A valine, flanked by proline and leucine in a loop, gives this site on archemetzincin from Bryobacterales a distinctly hydrophobic feature. Nearby lie a short strand and a cluster of histidines. The binder is a 70-residue minibinder. All structures and binding changes here are computed predictions, not laboratory measurements.

Target sequence: MLESVELVPAGLAGAVGAPGVEILDRIAVRLARLLHVRIPVRTGALDISAAWHEERQQVWSTEVLALMNGAPRQPGMVRVAYTELDLAVPVLTFVFGEALLGGASAVVSLRRLRNEYYGFPPDEDLLLDRAVKETLHELGHTRGLRHCHDLRCVMSSAHAVERVDIREAAFCRECAEGWSAFG

Starting binder: MSPEFEKFFKEFETNEKYKKFYEKFMKRVEERIDDDSDPDEEYEIIVEVYQEALEENPDIAPNIKRVVEI

Folding the sequences together gives this model.
Amino acid sequence: MLESVELVPAGLAGAVGAPGVEILDRIAVRLARLLHVRIPVRTGALDISAAWHEERQQVWSTEVLALMNGAPRQPGMVRVAYTELDLAVPVLTFVFGEALLGGASAVVSLRRLRNEYYGFPPDEDLLLDRAVKETLHELGHTRGLRHCHDLRCVMSSAHAVERVDIREAAFCRECAEGWSAFG
Amino acid sequence: MSPEFEKFFKEFETNEKYKKFYEKFMKRVEERIDDDSDPDEEYEIIVEVYQEALEENPDIAPNIKRVVEI
Repeated sequence: MLESVELVPAGLAGAVGAPGVEILDRIAVRLARLLHVRIPVRTGALDISAAWHEERQQVWSTEVLALMNGAPRQPGMVRVAYTELDLAVPVLTFVFGEALLGGASAVVSLRRLRNEYYGFPPDEDLLLDRAVKETLHELGHTRGLRHCHDLRCVMSSAHAVERVDIREAAFCRECAEGWSAFG
Repeated sequence: MSPEFEKFFKEFETNEKYKKFYEKFMKRVEERIDDDSDPDEEYEIIVEVYQEALEENPDIAPNIKRVVEI
């Protein structure tokens, strides 16, 4: 049973690339309303330097999950790491996030969720909406959910930020049933 | 196969850490994707093959004992 979701900033040595606490606090407020669990926000950044790939100028998200999986946590807690750095896996140009299926770890990048990445003016409300959707998506994976064919379900796959924007911040009926049945 | 996938492909050809994973990945992608696949189907296939290759090549992420999802 999901008891809490801890939000953790993540960056390189010296917290380079770790998001500020303000955006994580805003994400936590939205998630608490949606999930009805405690959403603590950690102020100290996770050091993900071991997952940095200099040639790509990206963090390998799967290595971040491996780093997180070794850390202790309270029973029923899922931990979500957030970074301003760009994430990838070896076989894709980038990913917005990644999670352990049926596990307790996820990582999300804000970099390609920000309007600035695409050459548009900053929009912090849009960033928040996108981050909440991506976080719910990764949390769905931690509850055993795979991708959904319903484009508006938060569990639909997204290879571009426009696909994230199509999602609702909600699970469809089938995915909501799968979430409730997990565990 | 999308141009973005092909760009990744070139970047990982020479990386010794990923060589075995890469060979398994490419074999399975070639088996599952055809010229008429739509982009959403191709993306899902790539994600599925990545998961399978990680499970079969644990040296890439040795502390992960679960399937990952994107």

That valine is the target's V91. At the start, binder residues F8, F21, F25 and Y50 gather around it, while the binder's C-terminal tail pairs with the backbone of target A99 and L101. Each mutant is built on, and compared with, the best design so far. Substitutions always name binder residues.

V67→P + E69→D is computed to be favorable and is kept. Both positions retain their backbone hydrogen bonds, to target L101 and A99 respectively. The shorter D69 gives up contact with target L101 and a salt bridge to R146, while binder R66 gains packing against target L100 and a hydrogen bond to the L101 backbone. Proline may stiffen the tail in a useful shape, but neither substitution is tested alone.

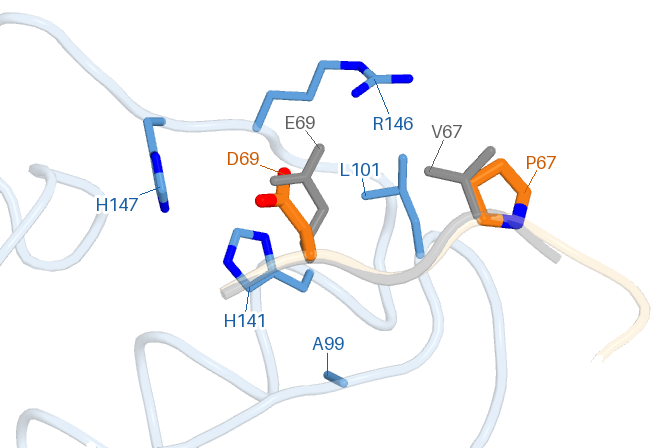
V67→P + E69→D beside target A99, L101, H141 and R146, with old side chains gray, new ones orange and target residues blue. Here and below, any dashes link polar atoms that lie close in one sampled model; the text follows the consensus of the predictions, so the two can differ.

P3→V ranks about the same and is not kept. Neither residue makes a lasting contact with the target from this loop position.

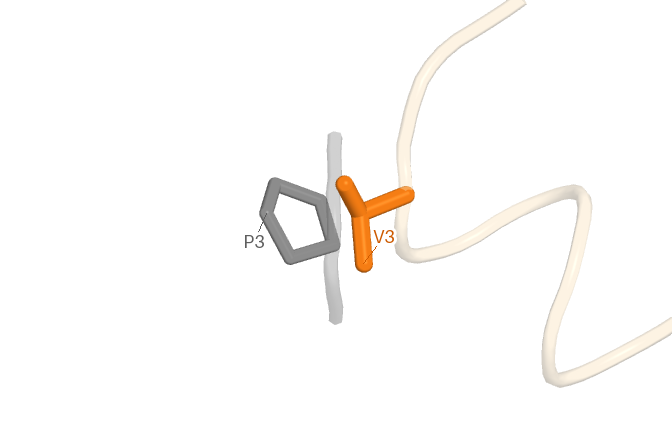
P3→V, with no target residue near enough to draw.

E44→L + Y50→L + V68→Y is a far poorer predicted binder and is discarded. Previously, E44 hydrogen-bonds to target H147 and S157, Y50 bonds to target T62 and covers V89 through V91, and V68 rests on target E98. The mutant cannot be placed reliably. Leucine cannot supply those side-chain hydrogen bonds, and tyrosine may crowd the tail, so any of the three could be responsible.

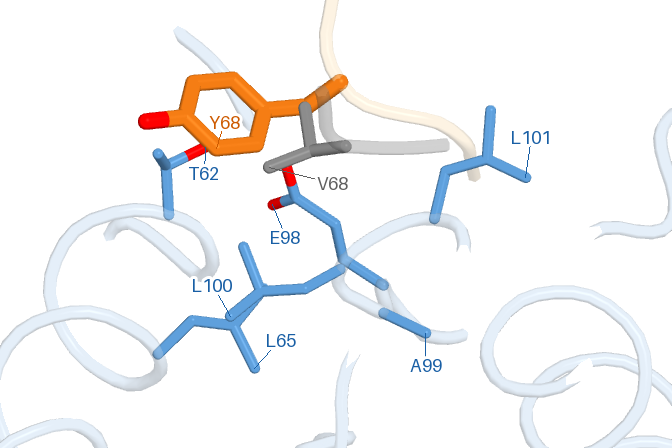
V68→Y near target T62, L65, E98 and L100.

F9→I + D69→Q ranks lower and is dropped. Position 9 still touches target V91, and position 69 still meets target A99 and H141. The contacts do not explain the decline.

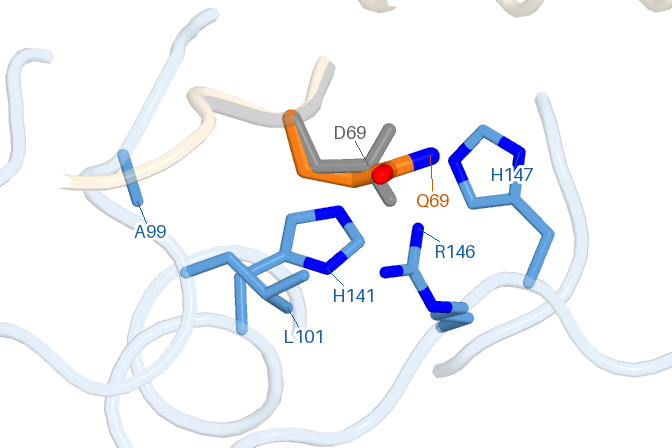
D69→Q near target A99, H141 and R146.

N63→M + V68→Y is expected to hurt greatly and is set aside. Methionine cannot reproduce the hydrogen bond from N63's side chain to the backbone of target A66, and no dependable bound arrangement emerges. Tyrosine at 68 has now accompanied two large declines, suggesting limited room beside target E98, although it is not isolated in either.

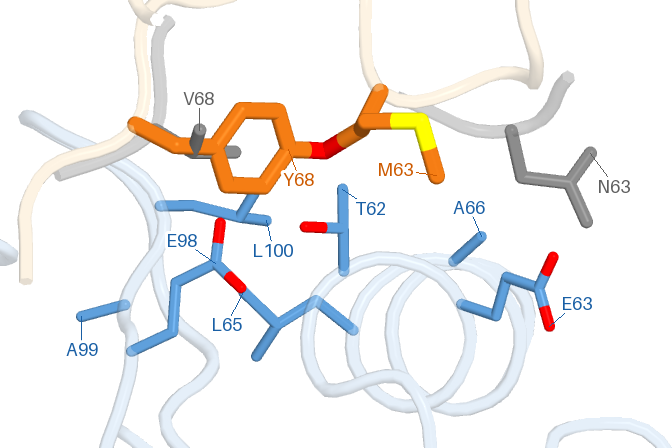
N63→M + V68→Y near target L65, A66 and E98.

F8→M + D40→E + P67→F is computed to be unfavorable, so the best design so far stands. Position 8 shifts from target R56 and P90 to V91 and L92. E40 keeps the salt bridge to target R163 but touches H159 without the former hydrogen bond. F67 preserves backbone pairing, yet its neighbor R66 loses its contacts with target L100 and L101, consistent with proline having organized the tail.

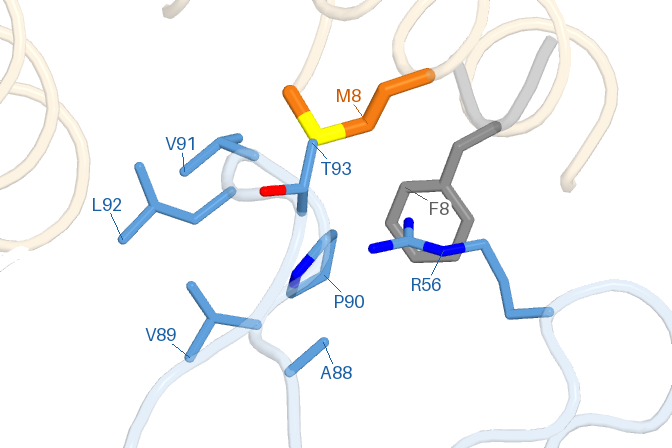
F8→M near target R56, P90, V91 and L92.

F21→L + Y50→V ranks far lower and is rejected. The original rings both lie against target P90, with Y50 also reaching V89, V91 and T62, whereas the mutant's placement is uncertain. Both mutants that shrink Y50 fare very badly, suggesting that its ring and hydroxyl matter, though each carries other substitutions.

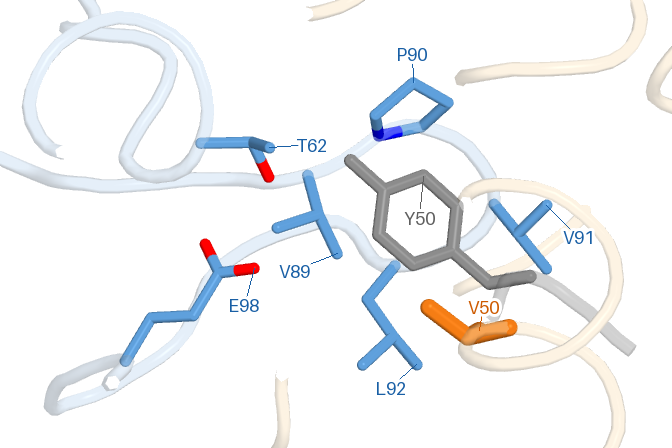
Y50→V near target T62, V89, P90 and V91.

P3→V + F8→Y + K65→D gives a better predicted binder and is carried forward. D65 forms a hydrogen bond to target N69, where lysine had no stable partner. Y8 loses phenylalanine's contacts with target R56 and P90, V3 stays unengaged, and binder R66 loses its bond to target L101. Since P3→V alone was neutral, the new aspartate bond is a plausible explanation, but Y8 may contribute.

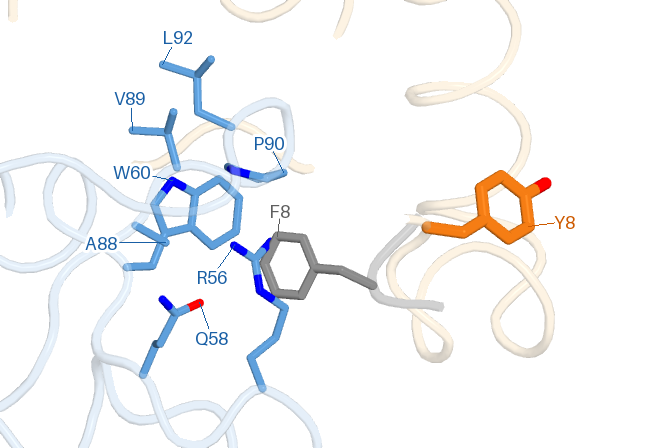
F8→Y near target R56, W60 and P90.

E4→D + F9→I + D65→K is expected to hurt and is not retained. Each position loses its target partner: 4 its backbone hydrogen bond to T93, 9 its packing on V91, and 65 its bond to N69. This fits a benefit from D65, but F9→I also appears in its second lower-ranked mutant, so the cause remains ambiguous.

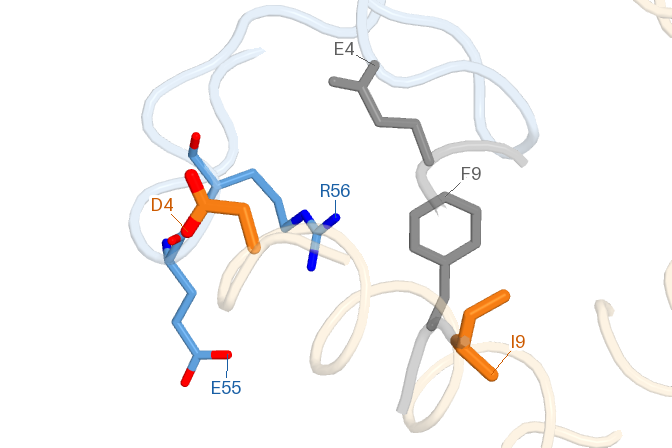
E4→D + F9→I near target E55 and R56, with the old binder overlaid on the new pose.

F25→L ranks higher and becomes the best design so far. From the binder's second helix, phenylalanine touches target V91, while leucine reaches both P90 and V91. Binder F21 and I60 also gain contact with target W60, although binder F9 leaves V91. This substitution earns the credit alone, perhaps because a smaller hydrophobic side chain lets the helix settle around the loop.

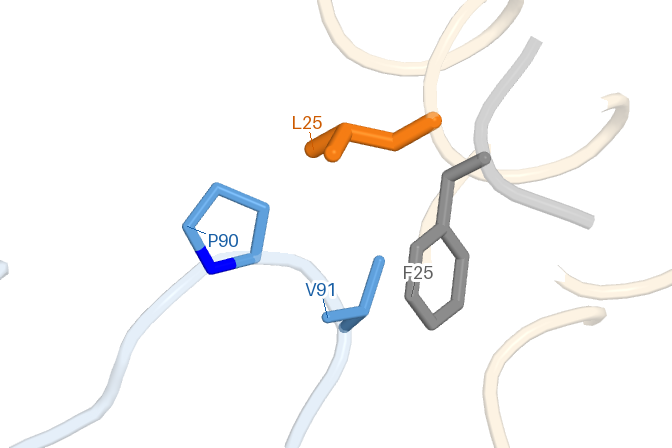
F25→L beside target P90 and V91.

I33→L + I46→A + E55→A is expected to help and is adopted. Positions 33 and 55 have no persistent target contact before or after. In the third helix, A46 still meets target V91 and L92, and the binder's N-terminus gains backbone hydrogen bonds, from S2 to target T93 and from E4 to target V91. Alanine may leave the loop more room, though its effect is not isolated.

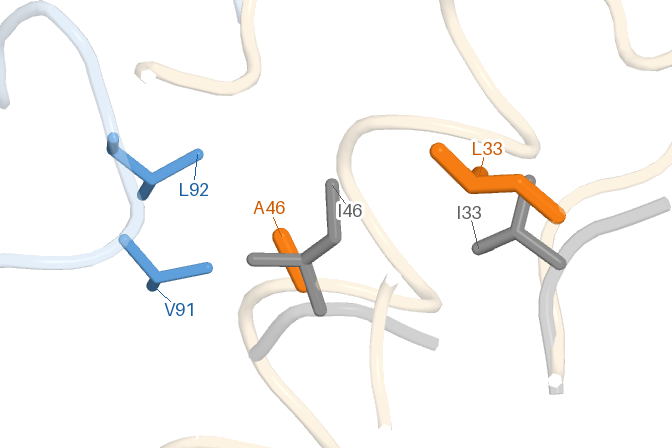
I33→L + I46→A with target V91 and L92.

S2→V + D59→E + A61→F is computed to be favorable, and all three substitutions stay. V2 keeps the backbone bonding to target T93 and adds packing on H159. Where alanine only grazes target T62, F61 lies across W60, T62 and E63. Position 59 remains unengaged. The added nonpolar coverage plausibly outweighs contacts lost elsewhere, including that of binder I60 with target W60.

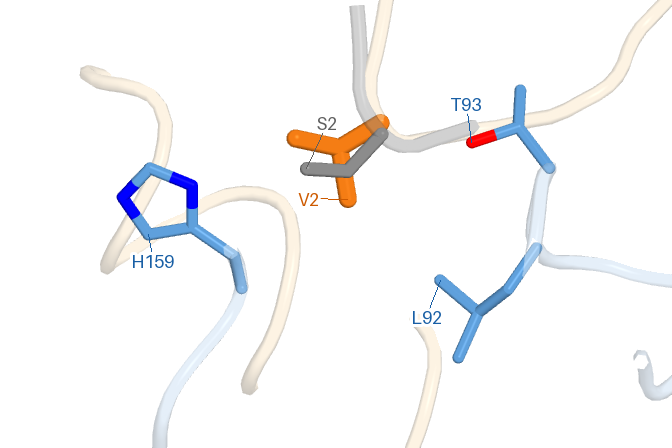
S2→V near target L92, T93 and H159.

F5→Q + P39→D + Y43→F leaves the prediction essentially unchanged and is not adopted. Position 5 has no regular partner either way, and 39 still touches target H159. F43 covers target L92 and S157 through H159 just as tyrosine does, suggesting that this hydroxyl is dispensable.

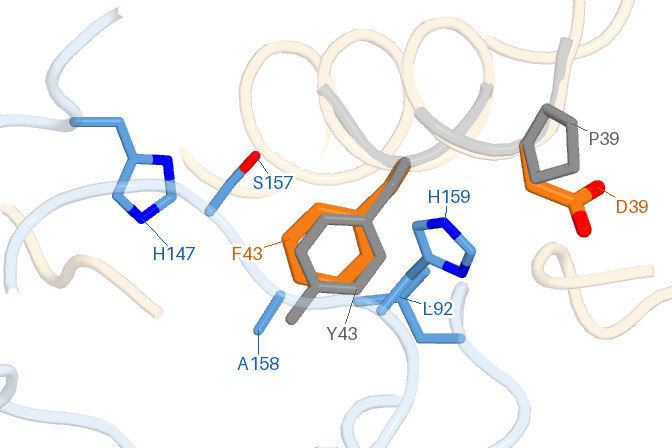
P39→D + Y43→F near target L92, S157, A158 and H159.

P39→D alone ranks about level with the best design so far, which is retained. Both side chains rest against target H159, and the added charge finds no salt bridge.

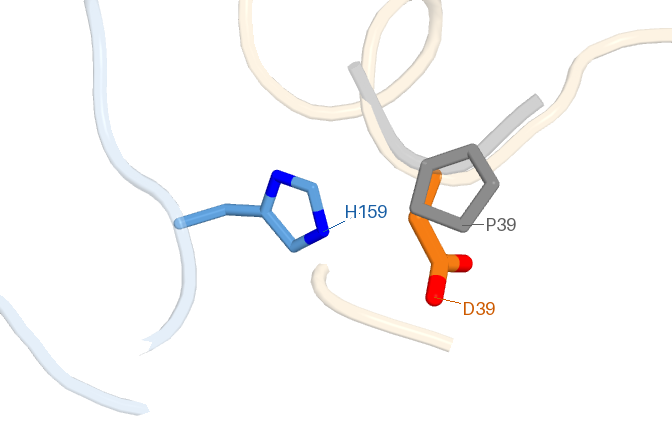
P39→D beside target H159.

V3→M is a poorer predicted binder, so valine stays. Valine only brushes target V91 and T93, whereas methionine packs against R56 and T93 and bonds to V91 backbone to backbone. However, binder M26 and Y50 lose contact with target V91, and binder E4 with target T93. The local gain may come at the expense of the packing around the loop.

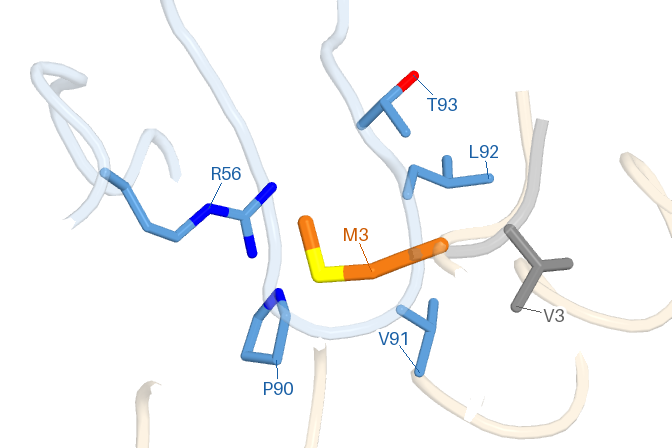
V3→M near target R56, V91 and T93.

The overall best design is the one completed by S2→V + D59→E + A61→F, and it is a far better predicted binder than the start. It also carries P3→V + F8→Y + F25→L + I33→L + I46→A + E55→A + K65→D + V67→P + E69→D.

Final binder: MVVEFEKYFKEFETNEKYKKFYEKLMKRVEERLDDDSDPDEEYEIAVEVYQEALAENPEIFPNIDRPVDI

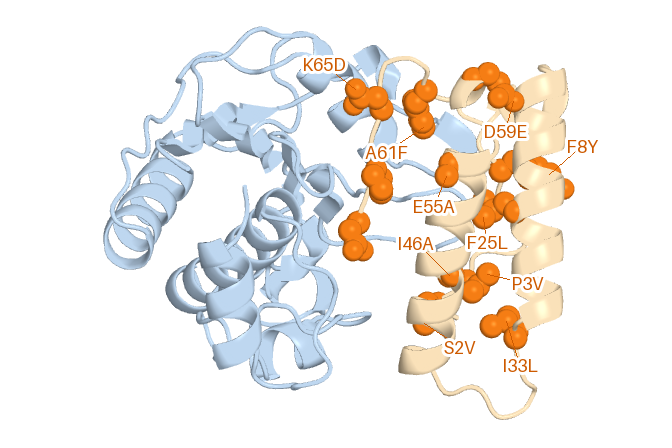
The whole final complex, with the target pale blue, the binder pale orange and side chains that differ from the start as orange spheres.

The predictions favor a fitted hydrophobic pocket around target V89 through L92. In the final binder, aromatic F9, F12, Y43 and Y50 line it alongside the smaller L25 and A46, and Y50 also hydrogen-bonds to target W60 and T62. At the edges, nonpolar V2 and F61 cover target H159 and W60 respectively. Acidic D40 pairs with target R163 and H159, and E44 with target H147 and S157.

Both ends of the favored binder attach through backbone hydrogen bonds: the N-terminus to target V91 and T93, P67 and D69 to target L101 and A99, and I70 to the target's histidine cluster. Aspartate at binder position 65 accompanies a better ranking, although its bond to target N69 is absent from the final model. The predictions argue against methionine at binder position 3 and, less certainly because these substitutions came in groups, against shrinking Y50, replacing F9 with isoleucine or putting tyrosine at 68. New contacts appear worthwhile only when the packing around target V91 is largely preserved.